Designing a minibinder for an ArsR/SmtB family transcription factor

The target is an ArsR/SmtB family transcription factor from Pseudomonadota.

Target sequence: MSDVHSNLEDVSRFFRALADEGRLQLLMLLENGEKSVTELTELSGEKMVNVSARLRELLYHRLVMRRRQGRKMIYSLADNHVADIIRNACEHINEDH

Starting binder sequence: MSALQQYFVDLAENMHQLSFEKTAKLIGEEAAKQGLSPEAFEEVRERIKEIQEEVDREDKAAQ

Predicted starting complex, target first:
């Protein structure tokens, strides 16, 4: 993570993981706080199996984290850096004149 | 278990709020679309059930 060339590949992979609309939709839904898989399914309008598959990809790429609360699985953005990137991207798009 | 079987076990982890039977049905439909044999899915189904039972035990122990 300290080598510029090593970071280039990792950062590139990070942005490629963000470039999927289905995954990005879930990240945007999580921007304002954690949500259960049921909530993400309802808000996205997607099938739960598809939401689950996307969450698995996001977890693999360390873009989200999860905790279990009983039978619920609750997802949140992995850290403030991910949250800031999503927020800044949305602000940029909304302010693009 | 194969990588494809494990993939479906992983998907089910997000579906514990559903009944086991509904989870197994939804995962089974998707597994069939992706070519998992009924025999291979039975291993997935058993694994999903085992995990769900462990979750239930952990919740009771935490009370």
């Amino acid at each position: 993570m300290s080598d510029v060339h090593s970071n280039l590949e990792d950062v590139s992979r990070f942005f490629r993981a963000l470039a999927d609309e289905g995954r990005l939709q879930l990240l945007m839904l999580l921007e304002n706080g954690e949500k259960s898989v049921t909530e993400l399914t309802e808000l996205s309008g997607e099938k739960m199996v598809n939401v689950s598959a996307r969450l698995r990809e996001l977890l693999y790429h360390r873009l989200v984290m999860r905790r279990r609360q009983g039978r619920k699985m609750i997802y949140s953005l992995a850290d403030n850096h991910v949250a800031d990137i999503i927020r800044n991207a949305c602000e940029h798009i909304n302010e693009d004149h | 278990m194969s990588a494809l079987q494990q993939y479906f076990v992983d998907l089910a982890e997000n579906m514990h709020q559903l009944s086991f039977e509904k989870t197994a049905k939804l995962i089974g439909e998707e597994a069939a679309k992706q070519g998992l044999s009924p025999e291979a899915f039975e291993e997935v189904r058993e694994r999903i059930k085992e995990i769900q039972e462990e979750v239930d035990r952990e919740d009771k122990a935490a009370q």

All structures and effects on binding here are computed predictions, not measurements.

1. What does the swap D10V, in the binder's first helix, do to the starting design? Predicted binding is greatly reduced. Asp10 forms a salt bridge with target Arg56, which uncharged valine cannot do, and the mutant has no reliable placement on the target. The charge pair probably helps anchor the helix. The starting design remains the parent, the one on which new swaps are made.

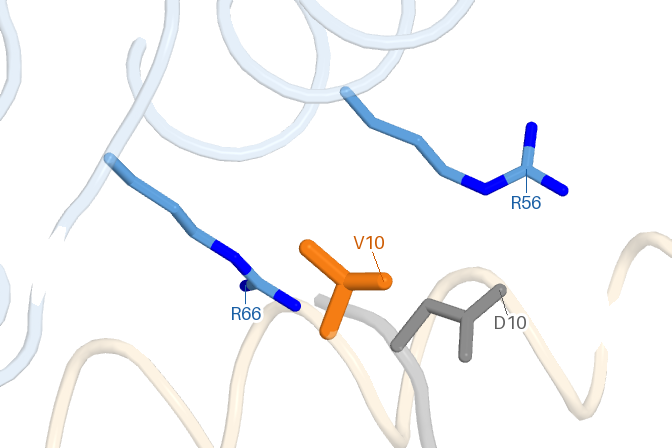
D10V with target Arg56 and Arg66, showing the old side chain in gray, the new one in orange and target residues in blue. In every panel, a dashed line is a polar contact in that particular model; some don't hold up in repeat predictions, and the text doesn't count them.

2. How does K33R, in the second helix, fare? It is predicted to bind better and becomes the parent. Lysine and arginine both sit near the like charge of target Lys47, so the local contact does not explain the gain. Elsewhere, binder Leu18 gains a backbone hydrogen bond to target Arg71, while binder Gln17 stops resting against target Met48.

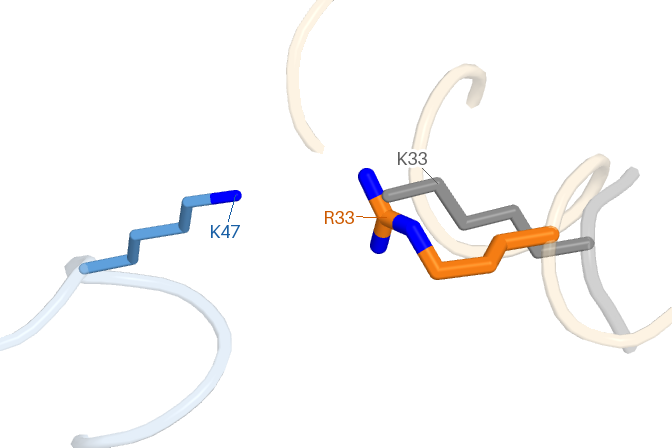
K33R with target Lys47.

3. What happens when D10W puts a large aromatic ring in the first helix? The mutant scores far below the parent. The salt bridge to target Arg56 is again removed, and the binding arrangement becomes uncertain. A larger nonpolar surface apparently cannot replace the charge.

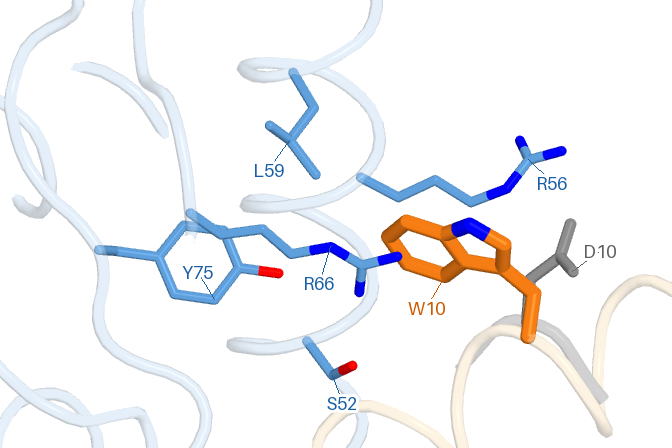
D10W with target Ser52, Arg56, Leu59, Arg66 and Tyr75.

4. How does tryptophan do in the second helix, as E30W? It is expected to reduce affinity sharply. Glu30 lies against target Val49, whereas the mutant cannot be positioned with confidence. The ring may fit poorly, but there are no dependable new contacts to confirm this.

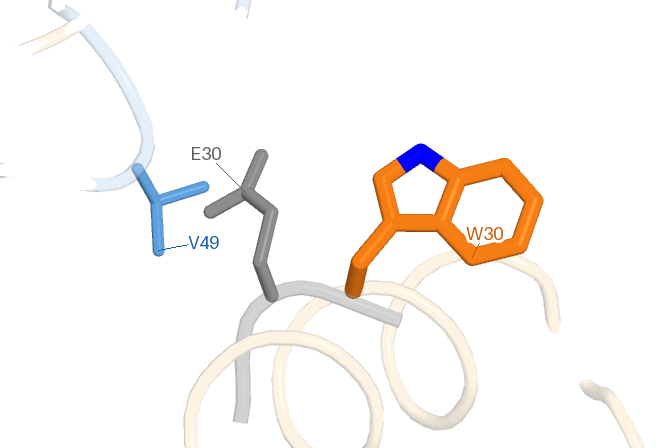
E30W laid onto the earlier design's pose, with target Val49.

5. What follows from N14E, in the first helix? Predicted binding is much reduced. Asn14 nestles among target Val37, Ser52 and Tyr75 and hydrogen bonds to the last two; with glutamate, no trustworthy complex emerges. A longer, charged side chain that cannot donate hydrogen bonds probably suits this site poorly.

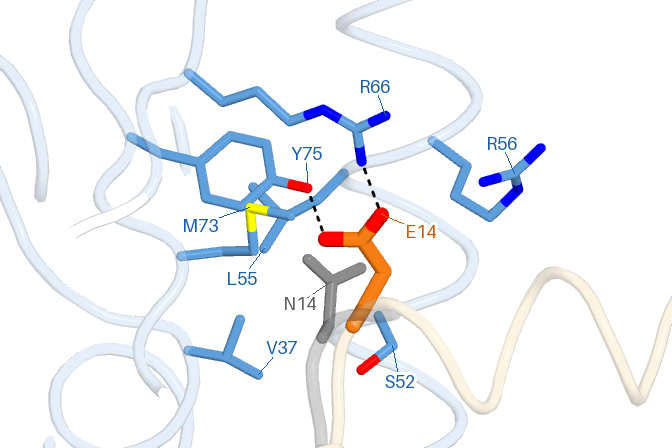
N14E with target residues including Val37, Ser52 and Tyr75.

6. Where does L26Y, in the second helix, rank? Far lower than the parent. Leucine and tyrosine both only graze target Val49, and binder Asp10 even gains packing against target Arg56, so the contacts leave the drop unexplained. Tyrosine might disturb the binder's own fold.

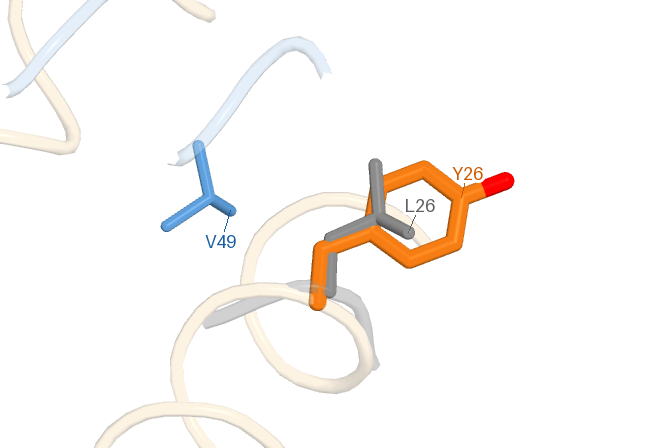
L26Y with target Val49.

7. What is the effect of Q17E, in the loop after the first helix? Predicted binding is improved, and this mutant becomes the parent. Glu17 keeps glutamine's hydrogen bond to target Thr38 and trades a backbone hydrogen bond with target Arg71 for packing against Arg71 and Lys72. A negative charge plausibly suits these basic neighbors. The gain comes although binder Leu18 loses its backbone bond to Arg71, and binder Asp59 loses its salt bridge to target Arg68 and its contact with target Gly70.

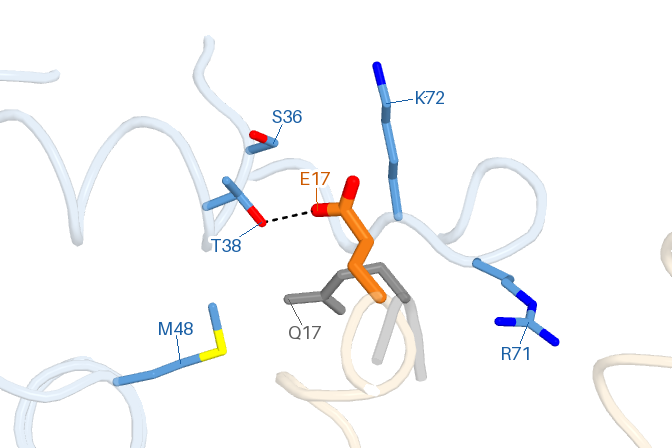
Q17E with target Ser36, Thr38, Met48, Arg71 and Lys72.

8. What does H16T do in the same loop? It is expected to enhance affinity and is carried forward. His16 simply leans on target Arg71. Thr16 hydrogen bonds with Arg71, including its backbone, and both touches and hydrogen bonds to target Arg68. Binder Glu13 shifts its salt bridge from target Arg66 to Arg68 and adds a backbone bond there, while binder Asp10 gains packing against target Arg56. A small hydroxyl-bearing side chain seems to let this polar network form.

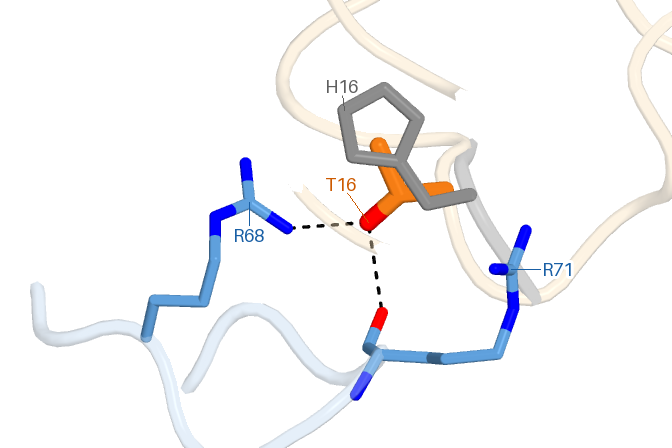
H16T with target Arg68 and Arg71.

9. How does threonine fare in the first helix, as N14T? The mutant is predicted to bind worse. Thr14 still touches and hydrogen bonds to target Ser52, but loses asparagine's contacts with target Val37 and Tyr75. Binder Leu11 loses its backbone bond to Ser52, and binder Glu13 returns from target Arg68 to Arg66, while binder Glu58 pairs with Arg68. Together with N14E, this suggests that both asparagine's reach and its neutral amide matter.

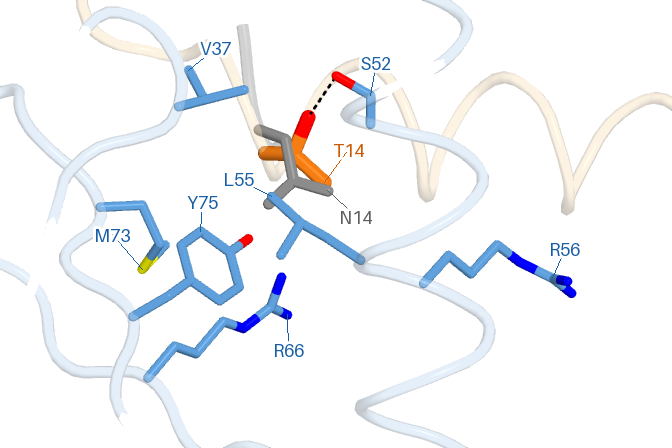
N14T with target residues including Val37, Ser52, Arg66 and Tyr75.

10. What comes of M15F, in the binder's loop? Predicted binding is essentially unchanged, and the parent stays. Phenylalanine covers target Met48 and Val49 as methionine does, so this nonpolar patch seems to accept either. Binder Asn14 loses its bond to the backbone of target Ser52 at no evident net cost.

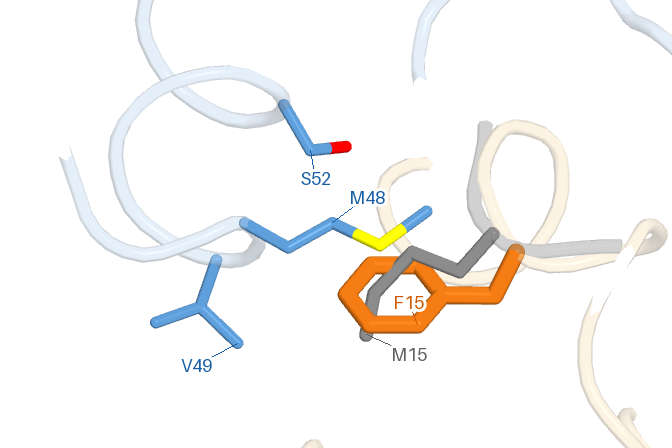
M15F with target Met48, Val49 and Ser52.

11. How does D56E, in the third helix, compare with the parent? It scores about level and is not kept. Asp56 forms a salt bridge with target Arg71, which the longer glutamate only brushes. That bridge appears to contribute little.

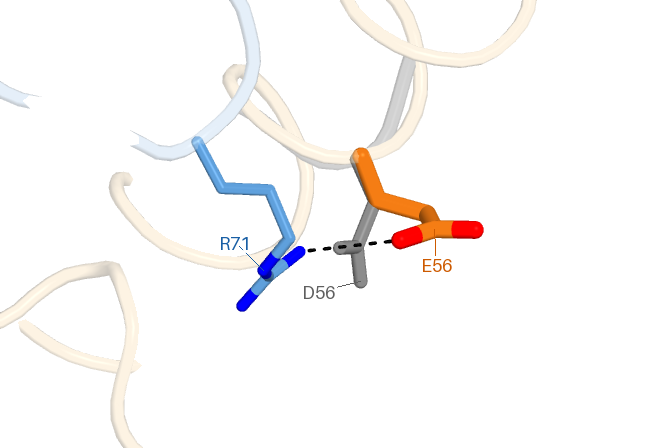
D56E with target Arg71.

12. What does Y7H do in the first helix? Predicted binding is reduced. Tyr7 lies against target Arg56, whereas histidine loses that contact and only skims target Ala53. The larger ring probably offers the long arginine side chain a better surface.

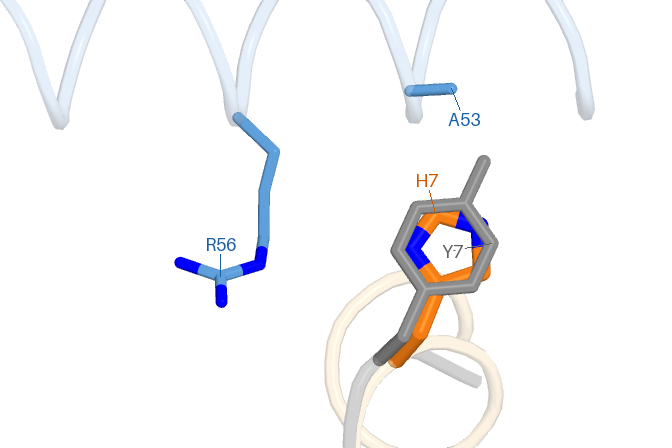
Y7H with target Ala53 and Arg56.

13. Where does E30L, in the second helix, place the design? It ranks lower than the parent. Glu30 touches target Val49, but leucine makes no lasting contact with the target despite being nonpolar like valine. Since tryptophan also scores poorly here, glutamate's flexibility or charge may matter.

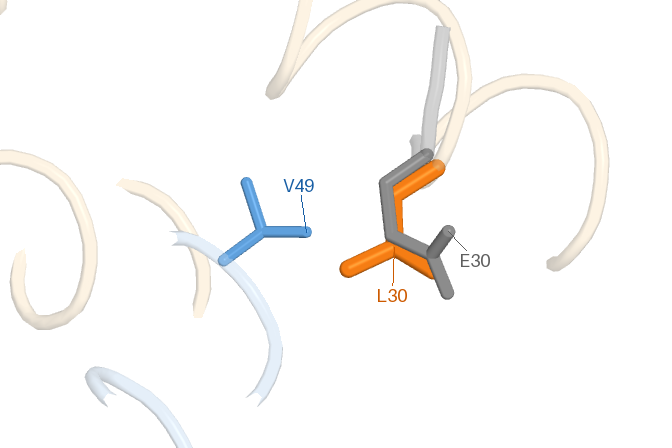
E30L with target Val49.

14. What happens when E13A trims a side chain in the first helix? Predicted binding is about the same, and the parent is retained. The salt bridge to target Arg68 disappears, as does binder Asn14's bond to the backbone of target Ser52. Alanine keeps the backbone hydrogen bond to Arg68, however, and the glutamate side chain appears dispensable.

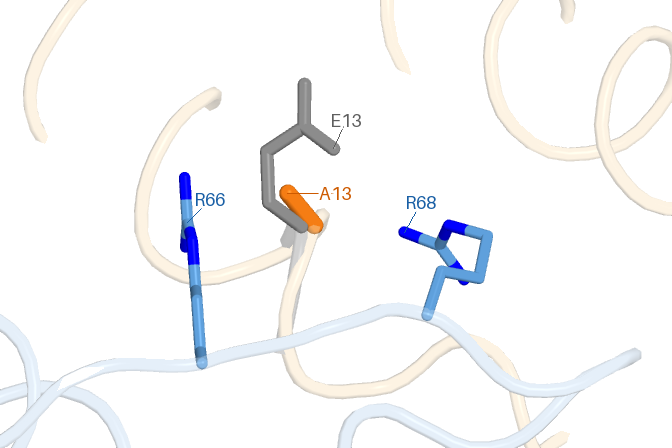
E13A with target Arg66 and Arg68.

15. What results from D10N, which replaces a first-helix acid with its amide? The mutant scores below the parent. Asn10 still rests against target Arg56 but cannot form the salt bridge, and binder Glu13 switches its own bridge from target Arg68 to Arg66. With shape nearly preserved, this points to charge as the key feature of Asp10, consistent with D10V and D10W.

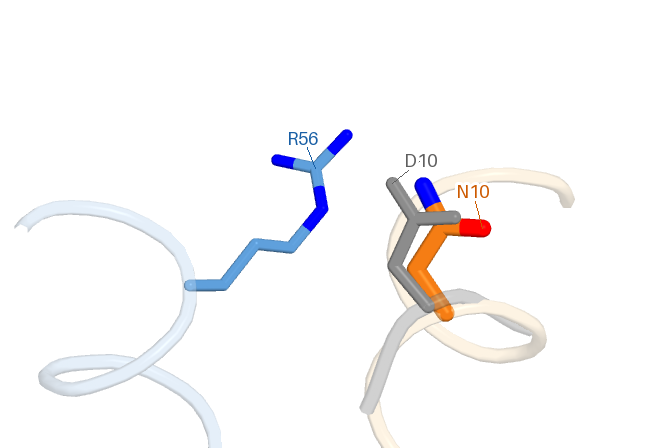
D10N with target Arg56.

16. What does the same change do in the third helix, as D56N? Predicted binding is roughly unchanged, and the swap is not adopted. A hydrogen bond to target Arg71 replaces the salt bridge. As with D56E, this particular charge pair seems optional.

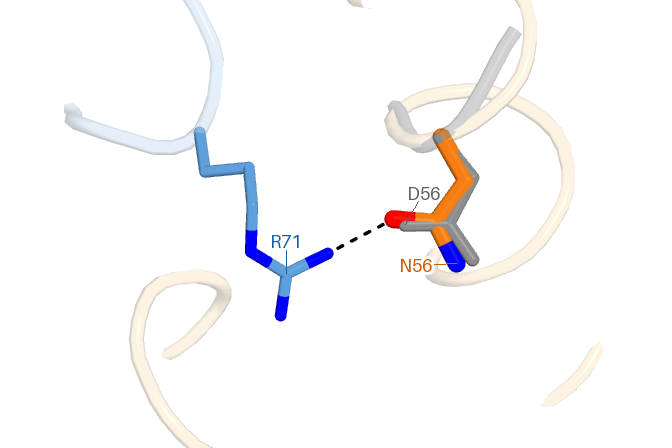
D56N with target Arg71.

The best design is mutant 8, which carries H16T/Q17E/K33R. It is predicted to bind far better than the starting design, and its interface is modelled with confidence.

Final binder sequence: MSALQQYFVDLAENMTELSFEKTAKLIGEEAARQGLSPEAFEEVRERIKEIQEEVDREDKAAQ

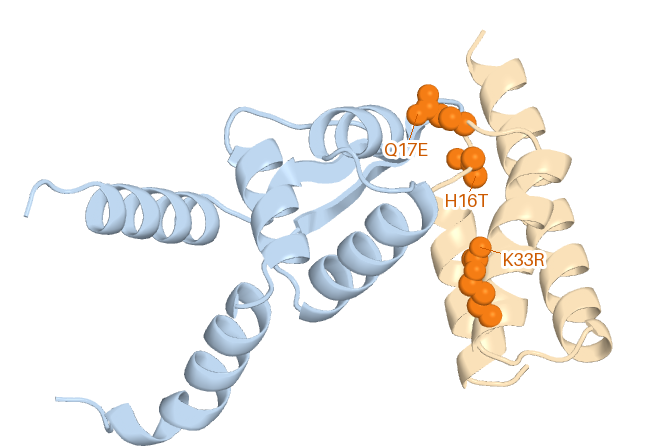
The final complex, with the target in pale blue, the binder in pale orange and the side chains changed by H16T/Q17E/K33R as orange spheres.

What does this target want from a binder? The predictions favor an interface carried by the binder's first helix and the following loop. In the helix, they favor a negative charge at position 10 and a large aromatic ring at 7, both meeting target Arg56, and asparagine at 14 to hydrogen bond with target Ser52 and Tyr75. In the loop, they favor a nonpolar side chain at 15 over target Met48 and Val49, small polar threonine at 16 by target Arg68 and Arg71, and acidic glutamate at 17 by target Thr38 and Lys72. Arginine is preferred to lysine at binder position 33, for unclear reasons.

The salt bridges from binder positions 13 and 56 can each be given up with little predicted effect. The changes to avoid in the binder are removing the charge at 10, replacing Asn14 with glutamate or threonine, shrinking Tyr7 to histidine, putting tyrosine at 26, and replacing Glu30 with a hydrophobic residue such as leucine or tryptophan.